# An antibody Fv against an archaeal lactoylglutathione lyase

The binder covered a patch of β-strand and an adjoining loop on lactoylglutathione lyase from a Candidatus Bathyarchaeota archaeon, a surface mixing aromatic and charged side chains.

Target: MIEAIDHVEIVTRDMKKSIEFYTNVLGFSTHSRHKFDGSRGMTEIVYLKLGDSMLELLEFPDADEVGEGPQVGVRMFALRVSDMDEEVERLKGLGVEISQPPRNLGVSKRGEIKDPNGISIELRQW

Starting Fv: VH: QVQLVQSGAEVKKPGSSVKVSCKASGYDFSVFAYHWVRQAPGQGLEWMGWIFPGFGYAQYNEKFKGRVTITADKSTSTAYMELSSLRSEDTAVYYCARENDLIDYWGQGTTVTVSS VL: DIQMTQSPSSLSASVGDRVTITCKASQNIDDDLAWYQQKPGKAPKSLISSASTLQSGVPSRFSGSGSGTDFTLTISSLQPEDFATYFCQQFAVSSSTFGQGTKVEIK

Structure prediction before any mutation:
């Protein structure tokens, strides 16, 4: 039986900057870290945790930039927040790009931020 | 709690092989890399290689290429190091070790003695 | 491969002394360096990650510094239990390497 989403994988060109963002700004903690020889393009893997949620960061120094507009495939992932207005103000104070300001959708509030790789992340308050 | 428990001491003849096991407990085995490091009597630490069990990918110190095989069994959370064509200079304590940013946990070591 | 050269290979010091051990990399490794302590007959123990980050349970008299190619482990006030051999290790590339070790002897 499928039990949960185990993790989301994120490609970065700059592991140090990505770790700093996801740990210091978003509150993840480093779970594991390992470097490869780059023969397959990948130079490092890092697993990050927040509660039961896990992210896998993959460093490819020569990866293409994130595309603009809708692409076939995975679009973004979402993070649940307890207080949208408070969290957005905190993130603004840390210099995080708020790519879509919070909107009240009735049953929830939704906003978007960008990570240092240009990847969109949804914020959701239920 | 994190533990790495290695198999017991071995006495081997030149030309034979040895396979040392390293059982991990207390955490998710497959998301860490595991190193094998040896130390000859009175000598420093010598890196032999590592395995990342999540992908089954291993890398070896070129010095040991062709003689060392590092494997892992995710179902038993156990890493293995096999060293073939043993020589007297392979007499050492062999450690397994978990990498997290650095080596954060070491096994207790396995003494392998190669003598005729 | 990246060579790691430790200095000195051994030293003698008295309790209370400030002890400094250096590790030099043959190429830039940023801060991807760790320090370990090994007492006779025991497995090594982790002291410092990322050149300067003290591991949990390690006494505050231990500190690390440096980046690039030159790194230093300092024991601010040597204690009797600090008699050991100290190793650096680089994690900058997948093919890791250790320094040859520095033996600290108590006078």
């Amino acid at each position: 039986m499928i039990e949960a989403i185990d993790h989301v994988e994120i490609v970065t060109r700059d592991m140090k900057k990505s770790i700093e963002f996801y740990t210091n700004v978003l509150g993840f903690s480093t779970h594991s870290r390992h470097k490869f020889d780059g023969s397959r393009g990948m130079t490092e893997i890092v697993y990050l945790k927040l509660g039961d949620s896990m992210l896998e960061l993959l460093e490819f120094p020569d990866a293409d930039e994130v595309g603009e507009g809708p692409q076939v495939g995975v679009r973004m992932f979402a993070l649940r927040v307890s207080d949208m207005d408070e969290e957005v103000e905190r993130l603004k104070g840390l210099g995080v790009e708020i790519s879509q300001p919070p909107r009240n959708l009735g049953v929830s509030k939704r906003g978007e931020i960008k990570d240092p790789n240009g990847i969109s992340i949804e914020l959701r308050q239920w | 709690q994190v533990q790495l428990v290695q198999s017991g001491a071995e006495v081997k003849k030149p030309g034979s092989s040895v396979k040392v096991s390293c059982k991990a407990s207390g955490y998710d085995f497959s998301v860490f890399a595991y190193h094998w490091v040896r130390q000859a009597p009175g000598q420093g630490l010598e890196w032999m290689g590592w395995i990342f069990p999540g992908f089954g990918y291993a890398q070896y110190n070129e010095k040991f290429k062709g003689r060392v095989t590092i494997t892992a069994d995710k179902s038993t959370s156990t890493a293995y190091m096999e060293l073939s064509s043993l020589r007297s200079e392979d007499t050492a304590v062999y450690y397994c070790a978990r990498e997290n940013d650095l080596i954060d946990y070491w096994g207790q070591g396995t003494t392998v003695t190669v003598s005729s | 491969d990246i060579q790691m050269t430790q200095s000195p290979s051994s030293l003698s010091a008295s309790v209370g002394d400030r002890v400094t051990i250096t590790c030099k990399a043959s190429q830039n490794i940023d801060d991807d360096l760790a320090w370990y302590q090994q007492k006779p007959g025991k497995a090594p123990k982790s002291l410092i990650s990322s050149a300067s980050t003290l591991q949990s349970g390690v006494p505050s008299r231990f500190s690390g510094s440096g980046s690039g190619t030159d790194f230093t482990l300092t024991i601010s006030s040597l204690q009797p239990e600090d008699f050991a051999t100290y190793f650096c290790q680089q994690f900058a590339v997948s093919s890791s390497t250790f320094g040859q070790g520095t033996k600290v002897e108590i006078k």

H: and L: mark the binder's heavy and light chains, numbered sequentially along each, and unprefixed residues belong to the target. All structures and binding effects were computed from predicted complexes, not measured. Each variant was built on and compared with the template, the best design up to that point.

## The strand and the aromatic patch

In H:F32W + H:W50Q, the original phenylalanine lay against H31 and S32, and the tryptophan against H34 and F36. Predicted affinity was sharply down. No reliable binding arrangement emerged. Enlarging one ring and removing the other may each have disturbed the fit.

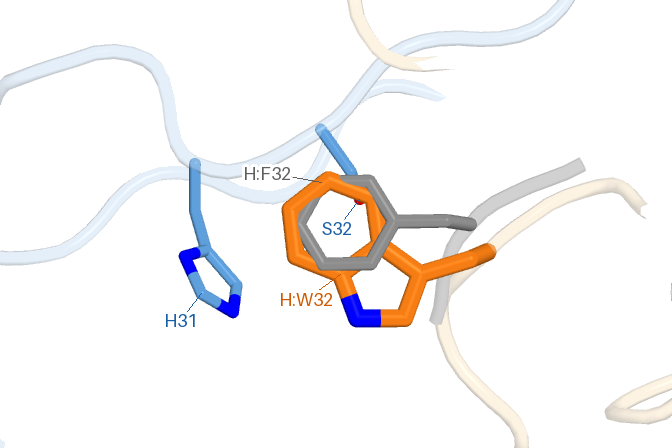
H:F32W beside H31 and S32, with the old side chain gray, the new one orange and target residues blue. Dashes in these pictures mark polar contacts in a single prediction; only those that persist from model to model count as bonds in the text.

H:F52Y + H:Y57E changed a ring touching H34, F36 and I45 and another touching F36 and R40. This form was predicted to grip the target more tightly and became the template. H:Y52 kept all its partners, while H:E57 touched F36 and sat near the like-charged D37. An acid could suit the nearby R40, but neither mutation was tested alone.

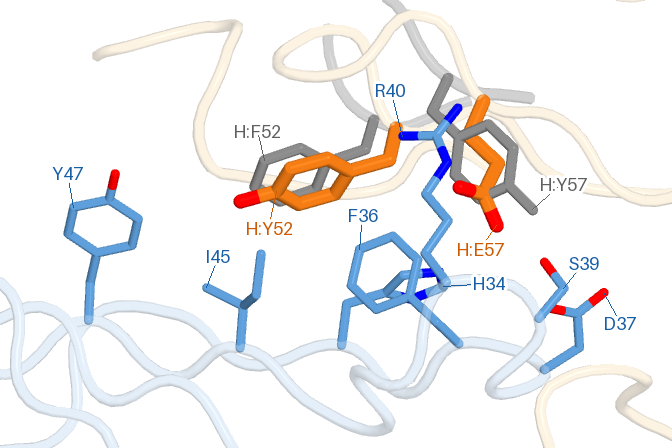
H:F52Y + H:Y57E with H34, F36, D37, R40 and I45.

H:A33T + H:F55I replaced an alanine against H34 and a phenylalanine against F36, M42 and I45. The pair shifted predicted binding very unfavorably. The complex was too uncertain to read. Threonine may have crowded H34, or isoleucine may have covered the hydrophobic patch less well than a flat ring.

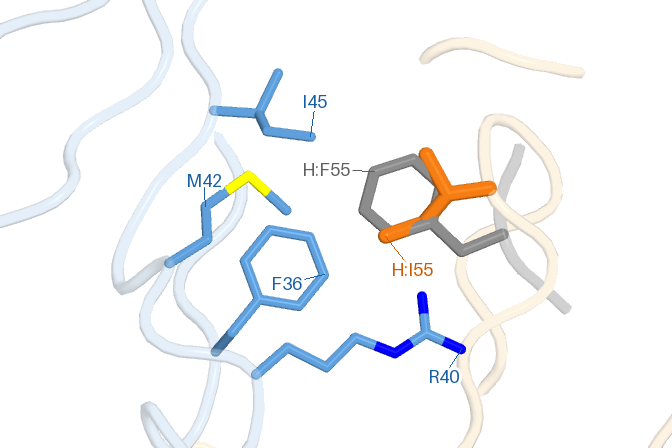
H:F55I with F36, R40, M42 and I45.

H:E57Y + L:S94N restored the starting tyrosine next to F36 and D37 and changed a serine resting on those same residues. In terms of predicted binding, it was a large step backward. No dependable contacts could be assigned. Since tyrosine had worked in the starting complex, suspicion fell partly on the bulkier asparagine.

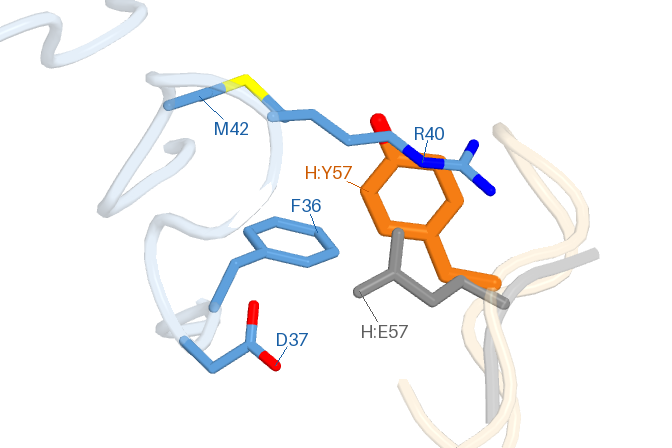
H:E57Y with F36, D37, R40 and M42.

## The central strand from both chains

H:F32I + L:D32H altered the ring on H31 and S32 and the aspartate that formed a salt bridge with K35. When it was modeled, the complex was strongly destabilized. Its geometry was unresolved. Histidine offered no negative charge for the lysine, a plausible cost alongside the lost ring.

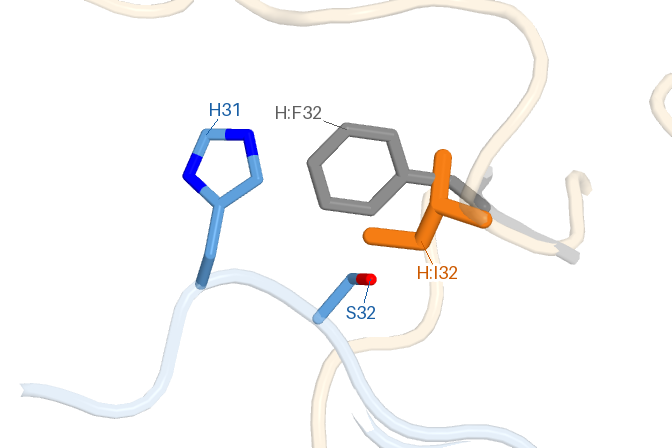
H:F32I beside H31 and S32.

H:A33I + H:H35L changed two neighbors of H34, the alanine packed against it and the histidine only grazing it. The affinity prediction came back far lower. The model found no convincing placement. Isoleucine may have been too large for the alanine's space, though the leucine could also have contributed.

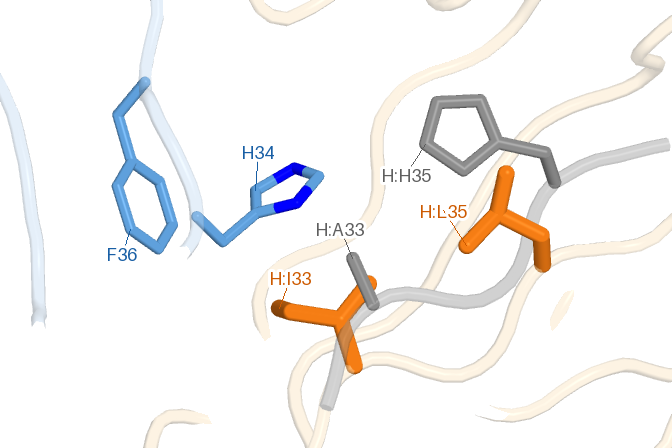
H:A33I + H:H35L with H34 and F36.

H:W50T + H:Y52S exchanged two rings that both touched H34 and F36, with the tyrosine also reaching I45. This form was expected to hold the target far less tightly. No trustworthy pose remained, probably because small polar side chains could not replace the broad aromatic surface.

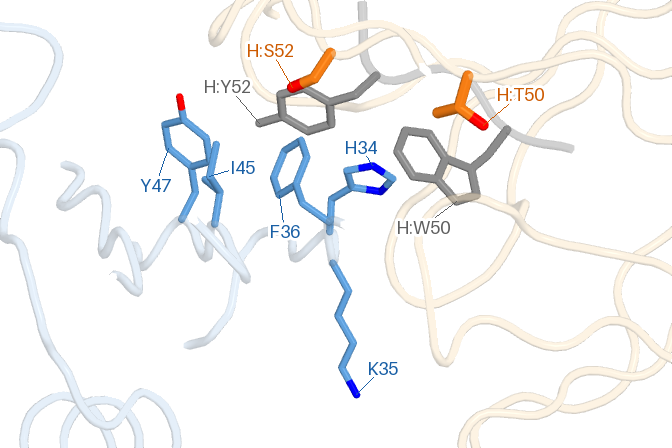
H:W50T + H:Y52S with H34, F36 and I45.

H:F32L + L:A92P changed the ring on H31 and S32 and an alanine in faint contact with K35. In the template, these mutations moved predicted binding unfavorably. Leucine only brushed S32, and proline made no lasting contact. H:Y27 picked up packing and hydrogen bonds with H31, apparently too little to compensate.

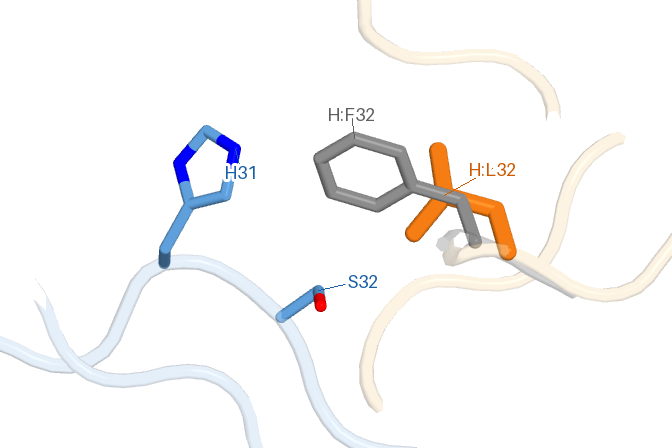
H:F32L beside H31 and S32.

H:A33Q + H:E57I replaced the alanine on H34 and the glutamate by F36 and D37. For predicted binding, this was a major setback. The interface could not be defined. Like threonine and isoleucine, glutamine added bulk at H:33, consistent with a tight space, although every such variant carried a second mutation.

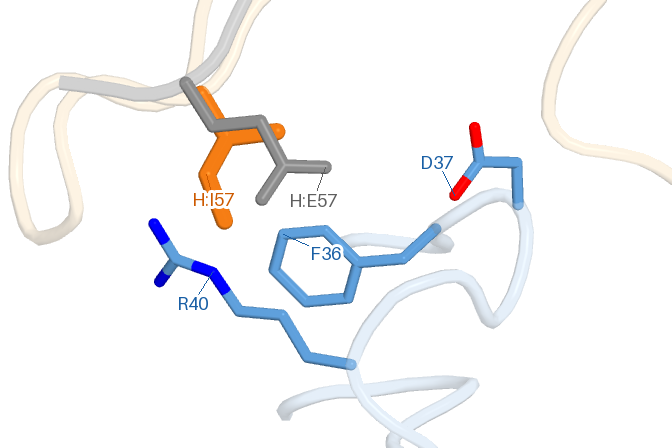
H:E57I with F36, D37 and R40.

H:Y52R + L:D32S changed the ring on H34, F36 and I45 and the acid paired with K35. The modeled complex was greatly destabilized. No credible docking was found. Losing aromatic packing and a salt bridge together was a likely cause.

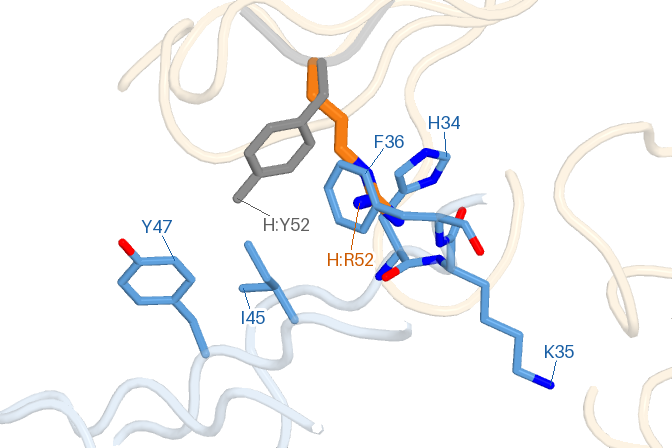
H:Y52R with H34, F36 and I45, the variant laid onto the earlier design's pose.

## CDR-H3 and the edges of the site

H:G56D + H:D101A involved a glycine with no steady contact and an aspartate that just reached R33. Predicted affinity was up, and both mutations entered the template. H:D56 still made no lasting contact, and H:A101 only grazed R33. The contacts did not explain the gain.

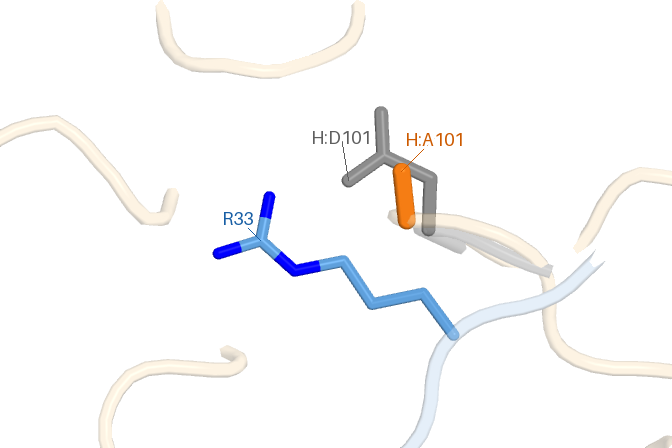
H:D101A beside R33.

H:E99D + L:D31N shortened a glutamate that packed against and hydrogen-bonded to H34, and neutralized an aspartate paired with K16. This form had a weaker predicted grip. H:D99 kept the hydrogen bond but lost the packing, and L:N31 scarcely reached K16. Those losses seemingly outweighed a new hydrogen bond from H:N100 to the R33 backbone and closer packing of H:A101 on R33.

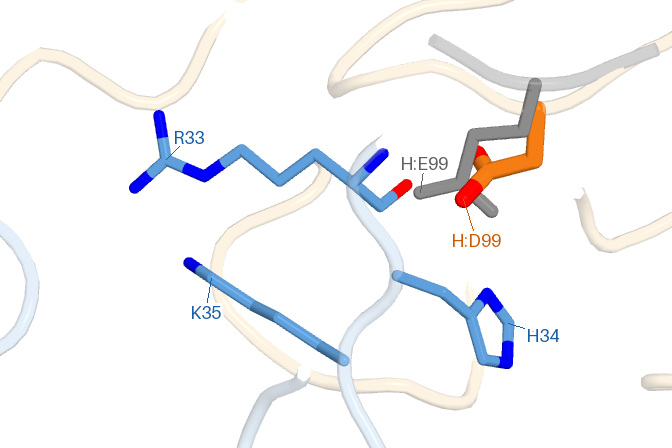
H:E99D with R33, H34 and K35.

H:V31I + H:E57M changed a valine that touched Y47 and hydrogen-bonded to S32 through its backbone, and the glutamate by F36 and D37, which now also formed a salt bridge with R40. The pair left predicted binding about where it was, and the template stayed. Isoleucine kept the valine's contacts, while methionine packed against F36 and R40. Losing the salt bridge may have been offset by that packing and by relief of the repulsion from D37.

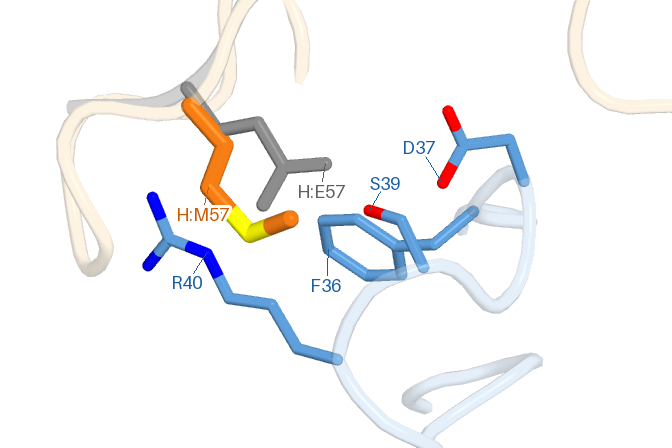
H:E57M with F36, D37, S39 and R40.

H:N100M + H:A101R replaced an asparagine that hydrogen-bonded to the H31 backbone and touched S32, and the alanine near R33. In predicted binding, it was a step backward. Methionine leaned on H31 without the hydrogen bond, and arginine put a positive charge close to R33. Either could have been the cost.

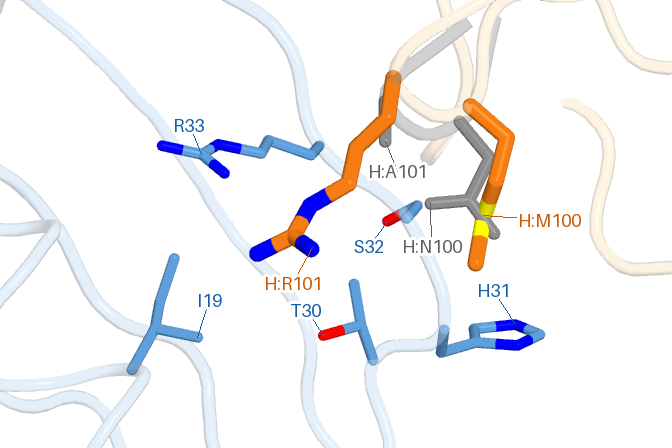
H:N100M + H:A101R with T30, H31, S32 and R33.

H:V31I + L:S96T revisited the valine at S32 and Y47, along with a serine that had no steady contact. When modeled, the complex was stabilized, and this variant became the template. Isoleucine again kept the same contacts and threonine made no stable ones, but L:S94 gained a hydrogen bond to the D37 backbone. Threonine may have adjusted CDR-L3, although neither mutation was isolated.

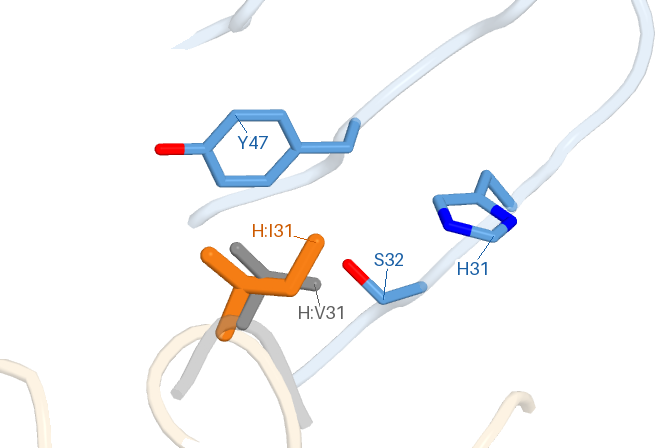
H:V31I with H31, S32 and Y47.

## Side chains around H34

H:W50S + H:N100Y changed the tryptophan on H34 and F36 and the asparagine at H31 and S32. Computed affinity was steeply down. Serine hardly reached H34, tyrosine held no steady contact, and the bond from L:S94 to D37 disappeared. Removing two anchors probably loosened the wider interface.

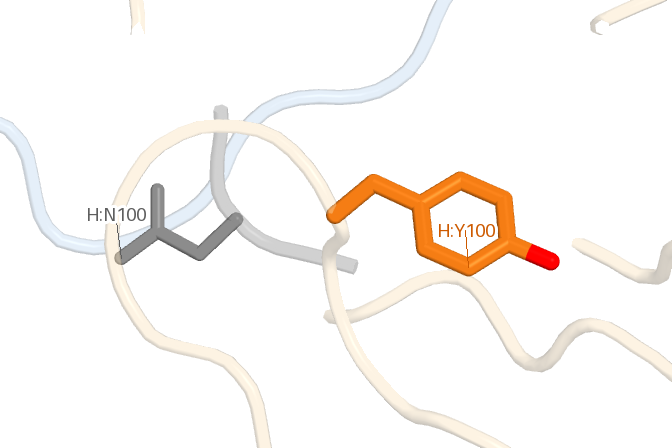
H:N100Y, the old binder laid onto the new pose, with no target residue close enough to draw.

H:Y52R + H:E99V replaced the ring on H34, F36 and I45 and the glutamate bonded to H34. This form was predicted to grip much less tightly. The binder moved to a different pose, with arginine hydrogen-bonding to the backbones of T23, G27 and F28 and valine making no lasting contact. Without these two partners for H34, the original site apparently no longer held it.

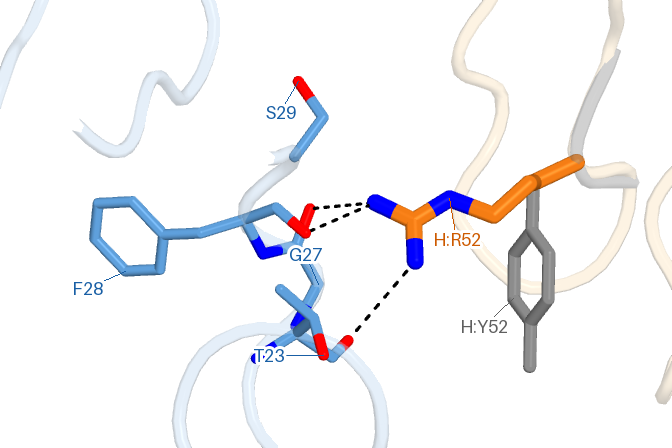
H:Y52R with T23, G27, F28 and S29, the old binder laid onto the new pose.

## What the target wants from a binder

The best design carried H:V31I + H:F52Y + H:G56D + H:Y57E + H:D101A + L:S96T. Its predicted binding was far better than the starting design's, with moderate confidence in the interface.

Final Fv: VH: QVQLVQSGAEVKKPGSSVKVSCKASGYDFSIFAYHWVRQAPGQGLEWMGWIYPGFDEAQYNEKFKGRVTITADKSTSTAYMELSSLRSEDTAVYYCARENALIDYWGQGTTVTVSS VL: DIQMTQSPSSLSASVGDRVTITCKASQNIDDDLAWYQQKPGKAPKSLISSASTLQSGVPSRFSGSGSGTDFTLTISSLQPEDFATYFCQQFAVSSTTFGQGTKVEIK

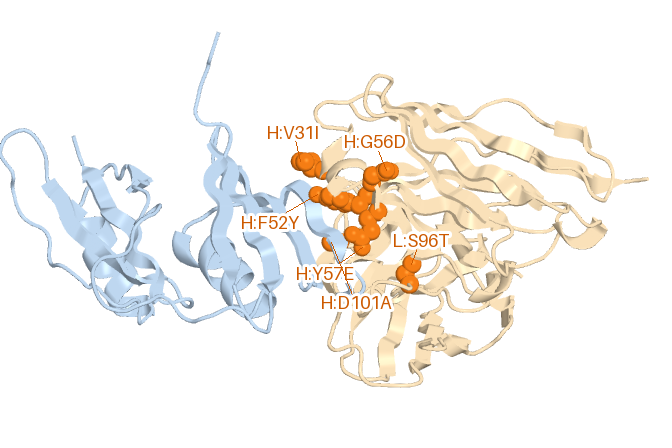
The final complex, with the target pale blue, the binder pale orange and side chains that differ from the start as orange spheres.

The predictions favored an aromatic cluster of H:W50, H:Y52 and H:F55 over H34, F36, M42 and I45. Along the strand, they favored phenylalanine at H:32 against H31 and S32, a small alanine at H:33, and valine or isoleucine at H:31 against Y47. The preferred polar anchors were H:E99, long enough both to pack and to hydrogen-bond with H34, and H:N100, bonded to the H31 backbone.

Acids suited the target's lysines, with L:D32 at K35 and a CDR-L1 aspartate at K16 (L:D30 in the final model). H:57 accepted glutamate or methionine near F36 and R40. CDR-L3 added backbone hydrogen bonds from L:F91 and L:A92 to K35, and a bond from the small L:S94 to the D37 backbone.

The predictions argued against stripping the aromatic rings, enlarging H:33, neutralizing the light-chain acids or placing a positive charge beside R33. Because mutations always came in pairs, each single-position preference remains an inference.